User: The target is protein archease: MKFKFIEHTADVGVEAYGKNIEETFANVALGLFEIMSNTKKIKDTKMYKIKIKSENIESLLYDFLEKFLIIHDIENAVFTRVDVKKITEKDGFVLEAIAFGEEFNPKKHESRSGVKAVTYMNMSIKKENNKYRINVILDI

The starting nanobody, numbered sequentially, is: QVQLVESGGGLVQPGGRLRLSCAASGFTFSVFFMQWYRQSPGTERELVAAITDDGDLTDYGDSVKGRFTISRDNAKTTVYLEMNSLKPEDTATYYCSANHEGTNYWGRGTQVTVSS

Predicted complex (target, then binder):
């Protein structure tokens, strides 16, 4: 199971899982993409290079997810997947990824609730028994 | 004036290898991300491989990982696809694609057929 939705009254919580931190970040992002639209109806005809540098792992997650909100707002993009290539710790954290999607088309794509912001509320990034779990709350 | 011209396709036996080339002209190649897609009759076009503008990151479709390698030569404005351990399931028309911000260009494709 890559992620699941949990009940929340004014916001959406995403809980995601992975075998390593890169996979878990990708699965959190997949949850975000699904909130925007049905990812199964999104083609991978546009490619996005993502590079994020942040002071700590929590701000890295925040900045990573926010990058998709920025691209969505600027390019009217919806995303179907992302491959997080590496997260390295060297004077902070650096994330490198490739994402895929296309321009939103209301005749093809499902219109869903928007995401206003990523939040630090109850954000957690945990490693237990060589598996990772991330929780993040998104303001819709 | 923009052109993406694929070459190197053909008929090959299972387990064989091919090298596809895509020669680009009419745009600033070095700032474009490049991709290979493929399509078999009756199927949706699917991503095979992708490479960033400077070649520092690559990505592959699950069915070709470990068998195919994308590369680029910015001085020759060409992107390549090295295909090894070819399977009948790799039979398709292969398309070169270029993408920069809101701009997408497509080639007309080259046929690859993997058959005994």

Reply: All structures and binding outcomes here are computational predictions, and none comes from an experiment.

User: What's F33V likely to do to binding?

Reply: Likely diminish it greatly. F33, in the binder's CDR1, lies against target strand residues M47, Y48 and K49, whereas the valine variant has no reliable modelled pose. Valine may be too short to cover that stretch. The starting sequence remains the working design.

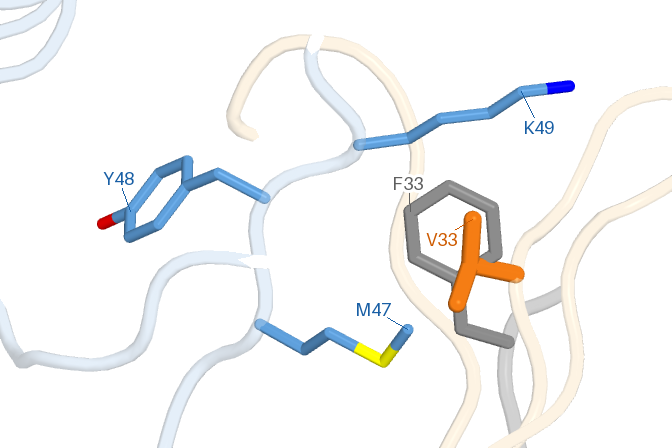
F33V beside target M47, Y48 and K49, with the old side chain gray, the new one orange and target residues blue. These views use one predicted model apiece and draw its polar contacts as dashes; the description keeps to bonds found in a majority of the models.

User: Is the interaction likely to be reinforced by A50L+T52P+G102R?

Reply: No, likely badly undermined, so the swaps are dropped. In CDR2, A50 rests on target M47 and F100, and T52 on target K49, while G102 in CDR3 grazes target K46. The variant cannot be placed with confidence. Leucine might crowd the interface or proline distort the loop, but no swap is isolated.

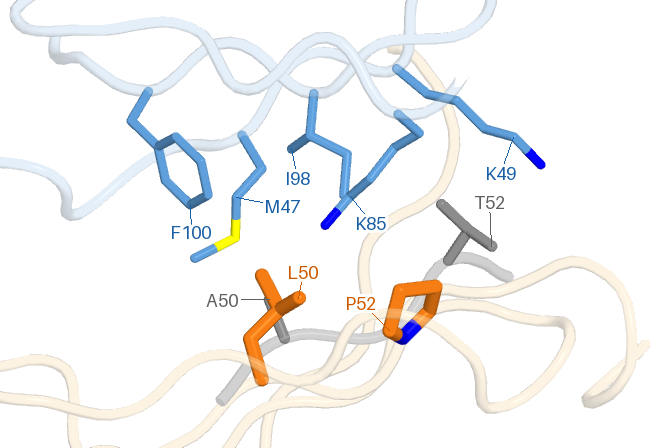
A50L and T52P near target M47, K49 and F100.

User: Does L57M make the binder less effective?

Reply: No, it is predicted to bind more effectively, and it becomes the working design. L57 in CDR2 touches target K85 and I98. Methionine keeps these and extends to target K49, E96 and A97, probably because its flexible, unbranched chain can lie across the strands. The binder's D53 also gains a salt bridge to target K49, and its E101 a backbone hydrogen bond to target K46.

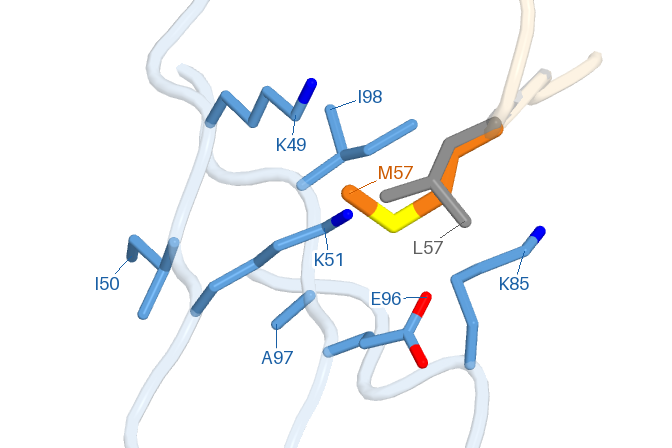
L57M among target K49, K85, E96, A97 and I98.

User: Does binding get worse or better with F33I+D59S?

Reply: Much worse, most likely, and neither swap is kept. Isoleucine touches the same target residues as F33. Serine, in CDR2, trades D59's salt bridges to target R81 and K85 for a hydrogen bond to target D83. The binder also loses A50's contact with target F100, D56's salt bridge to target K49 and N99's hydrogen bond to the target M47 backbone. This variant alone cannot apportion the blame.

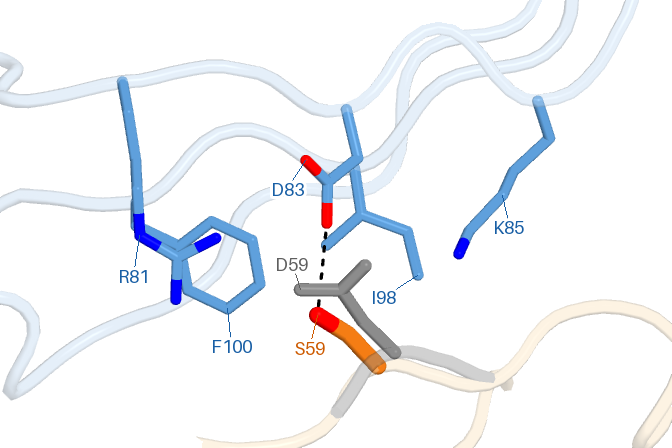
D59S near target R81, D83 and K85.

User: Is the G102H+T103S variant predicted to bind more strongly?

Reply: Yes, it appears to, and both CDR3 swaps join the working design. Where glycine only brushes target K46, histidine reaches E75 on a target helix. Serine, like threonine, hardly meets target K46, and the binder's N99 now leans on target M47. The histidine's added reach is a plausible cause, though the swaps come together.

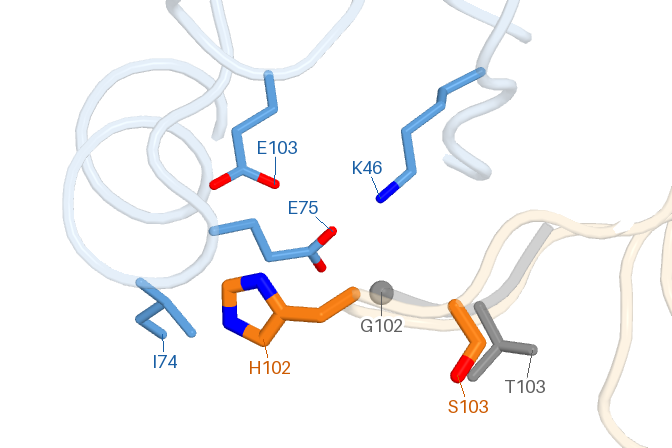
G102H and T103S with target K46, I74 and E75.

User: Relative to the working design, is D59S alone tighter or looser?

Reply: Neither; predicted affinity is about the same, so D59 stays for now. Serine gives up the salt bridges to target R81 and K85 and still touches target F100. It also replaces a like-charge approach to target D83 with a hydrogen bond, which may offset the loss. This points to isoleucine as the likelier problem in F33I+D59S, although the backgrounds differ.

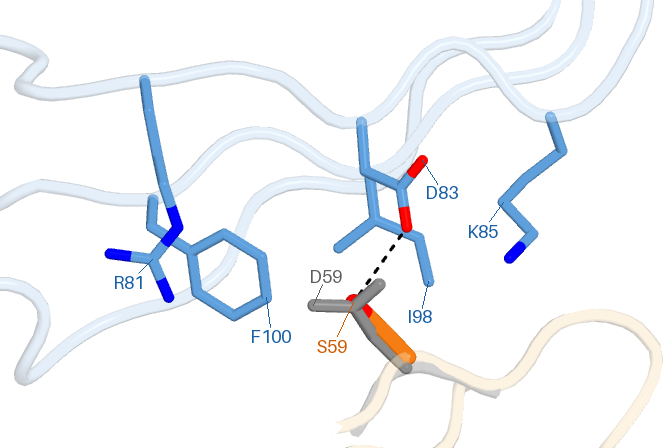
D59S with target R81, D83, K85 and F100.

User: What's M57L likely to do?

Reply: Likely diminish binding, so methionine stays. In the working design, M57 spans target K49, K51, K85, E96, A97 and I98. Leucine lets go of K51, K85 and A97, and the binder's D56 loses its salt bridge to target K51. The reversal supports the idea that reach matters here.

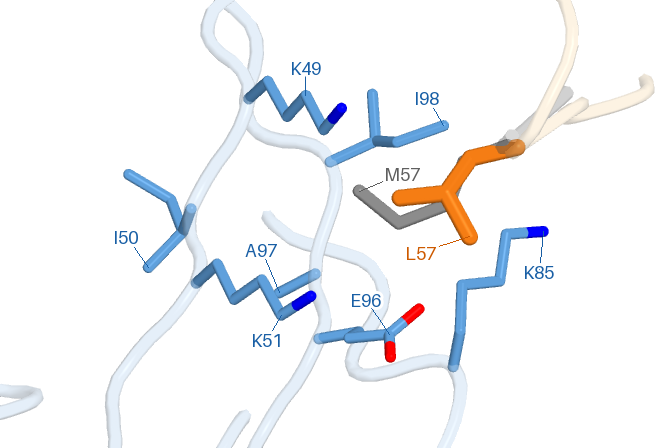
M57L against target K49, K51, K85, E96, A97 and I98.

User: Is the interaction likely to be reinforced by F33Y+A50T+S103D?

Reply: No, likely severely undermined, and the variant is set aside. Tyrosine keeps F33's contacts and adds a hydrogen bond to the target K49 backbone. Threonine retains A50's contact with target F100 but not M47, and aspartate makes no lasting target contact. The binder's N99 also loses its hydrogen bond to target M47. Extra bulk at binder positions 33 and 50 may shift the fit, but the swaps cannot be separated.

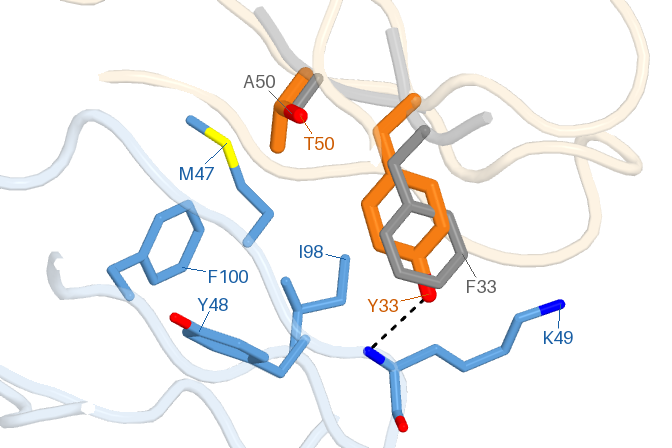
F33Y and A50T near target M47, Y48, K49 and F100.

User: Does F33L+D56T+D59K make the binder less effective?

Reply: Yes, far less effective in the prediction, with no dependable pose, so nothing carries forward. Besides shrinking F33, the variant removes the CDR2 charge with which D56 pairs with target K49 and K51, and puts lysine where D59 faces target R81 and K85. Poorer charge matching is a reasonable guess, and the leucine's own effect is unknown.

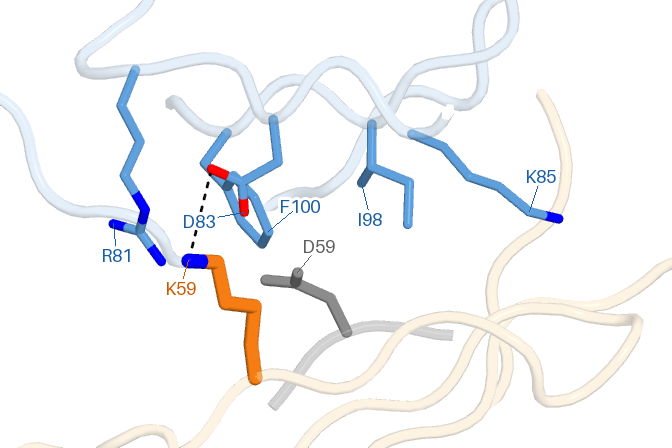
D59K near target R81, D83 and K85.

User: Does binding get worse or better with T52I?

Reply: Worse, most likely, so threonine stays. Both side chains sit against target M47, K49 and I98. With isoleucine, however, the binder's D54 and D56 lose their salt bridges to target K49, and D56 lies near the like-charged target E96. A larger, nonpolar residue seems to disturb the acidic loop around that lysine.

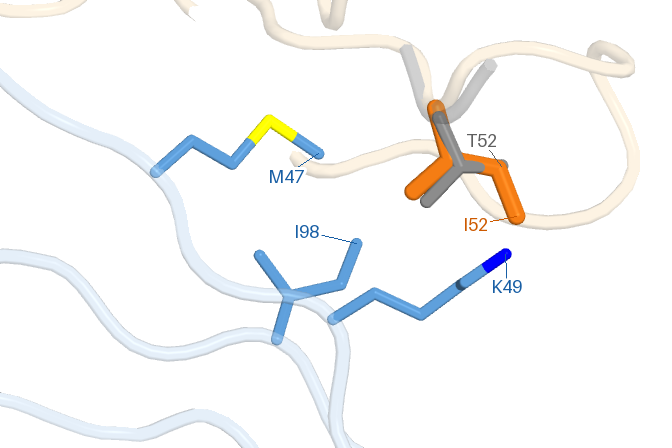
T52I beside target M47, K49 and I98.

User: Is the S103A variant predicted to bind more strongly?

Reply: No, it appears comparable, and serine is retained. Either residue only skims target K46, so the hydroxyl probably contributes little.

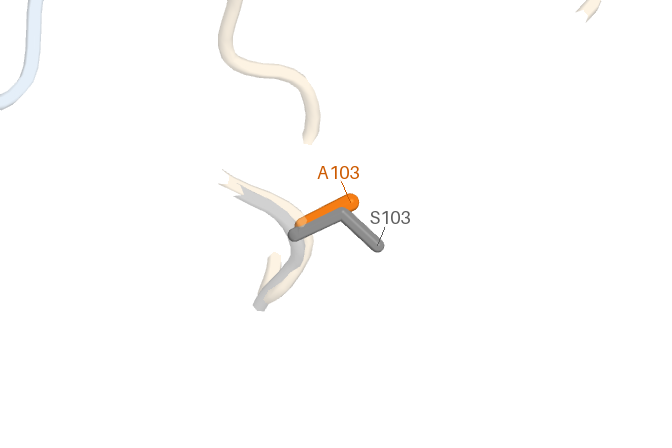
S103A, with no target residue near enough to be drawn.

User: Relative to the working design, is F33L+A50G+D59S tighter or looser?

Reply: Tighter, by prediction, and it becomes the working design. Leucine still covers target M47, Y48 and K49. Glycine gives up A50's contact with target F100 and scarcely reaches target M47, while serine sheds D59's salt bridges but stays against target F100. The contacts do not explain the gain. D59S alone is neutral, so the other swaps or the combination presumably matter.

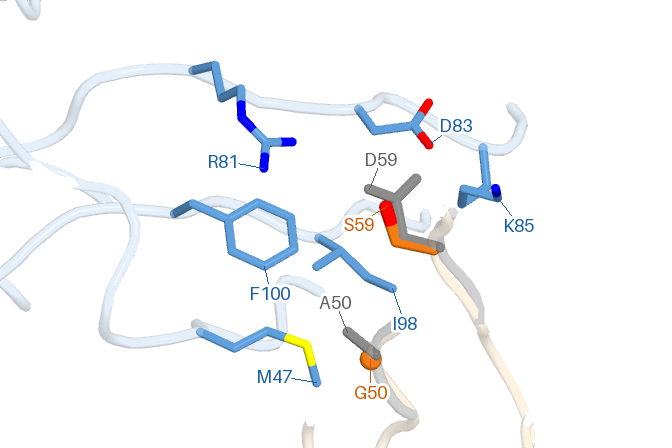
D59S and A50G with target M47, R81, K85 and F100.

User: What's T58I+S59L+N99F likely to do?

Reply: Likely diminish binding sharply; no credible pose emerges, and the swaps are discarded. In the working design, T58's backbone hydrogen-bonds to target K85, S59 meets target F100, and N99 in CDR3 touches target K46 and hydrogen-bonds to the target M47 backbone. Phenylalanine's side chain cannot make that bond, and any of these larger residues might crowd the interface.

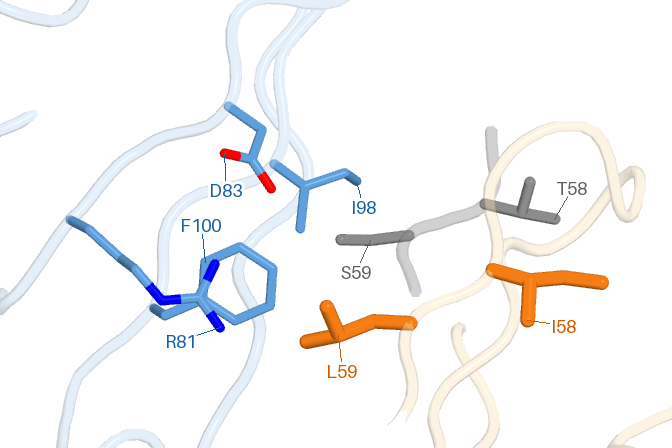
S59L and T58I near target R81, D83, I98 and F100.

User: Is the interaction likely to be reinforced by L33V+N99K+E101I?

Reply: No, likely heavily undermined, again without a trustworthy pose, so the working design stands. Valine at binder position 33 is already unfavorable alone in the starting design. Lysine replaces N99 and could be repelled by target K46, whose bond to the binder's E101 backbone may also be disturbed. The individual contributions are unresolved.

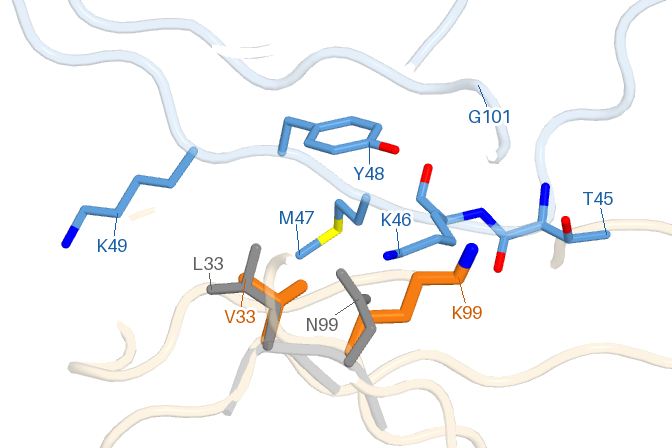
N99K and L33V, laid onto the earlier design's pose, beside target K46, M47, Y48 and K49.

User: Does D54E make the binder less effective?

Reply: No; it is predicted to be about equally effective, and aspartate stays. Both acids form a salt bridge from CDR2 to target K49, suggesting that this position tolerates the extra length when the charge is preserved.

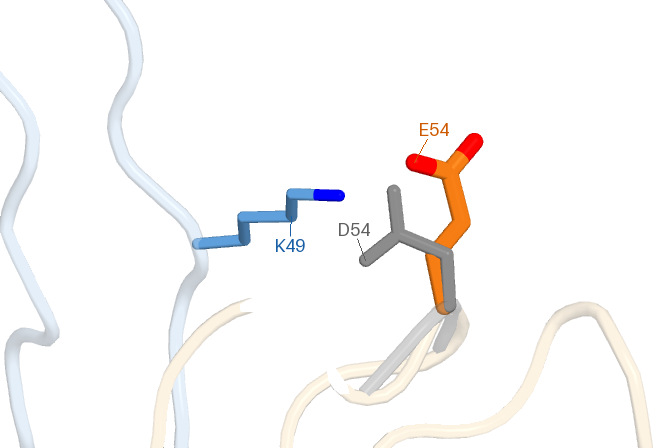
D54E beside target K49.

User: Does binding get worse or better with G50S?

Reply: Much worse, most likely, so glycine stays. Serine presses on target M47, which glycine only grazes, while the binder's S59 leaves target F100 and hydrogen-bonds to target D83. A hydroxyl may fit poorly in this snug, nonpolar spot, where earlier designs accommodate alanine.

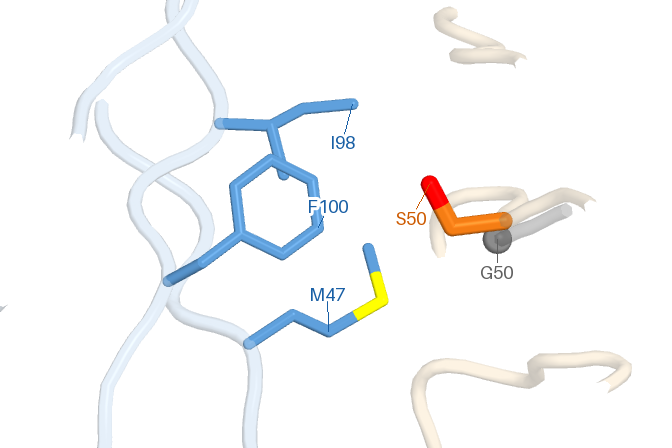
G50S near target M47, I98 and F100.

User: Which design is best overall?

Reply: The one carrying F33L+A50G+L57M+D59S+G102H+T103S. It has a confidently modelled interface and is predicted to bind far better than the start.

Its sequence is: QVQLVESGGGLVQPGGRLRLSCAASGFTFSVFLMQWYRQSPGTERELVAGITDDGDMTSYGDSVKGRFTISRDNAKTTVYLEMNSLKPEDTATYYCSANHEHSNYWGRGTQVTVSS

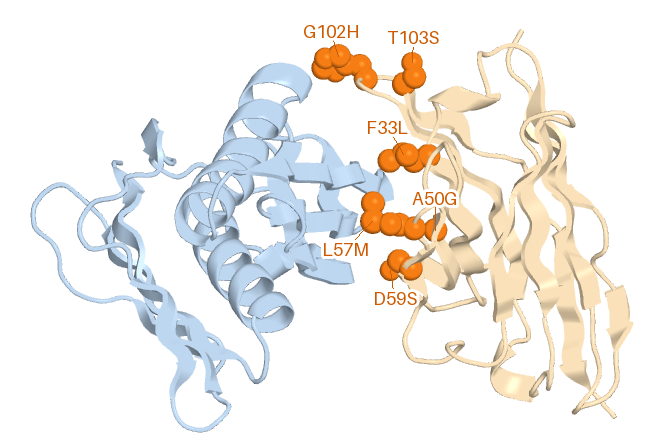
The final complex, with the target pale blue, the binder pale orange and side chains that differ from the start as orange spheres.

User: What does this target want from a binder?

Reply: The predictions favor nonpolar cover for its strands, with acidic residues beside its lysines. On the binder, that means leucine or phenylalanine at 33 over target M47 to K49, methionine at 57 reaching target K51 and I98, and glycine or alanine at 50. Threonine at 52 suits the loop in which D53, D54 and D56 pair with target K49, and glutamate also serves at 54. Position 59 accepts serine or aspartate, and 103 serine or alanine.

In CDR3, the favored design keeps N99 bonded to the target M47 backbone and H102 against target E75. Its framework contacts, never varied, include Y37 with target D44, E44 with target K43, L47 with target F100 and W106 with target T45.

The predictions disfavor valine and probably isoleucine at binder position 33, serine at 50, isoleucine at 52 and leucine at 57. Larger residues at 50, replacing N99 and lysine at 59 also look risky, though that evidence comes only from combined swaps.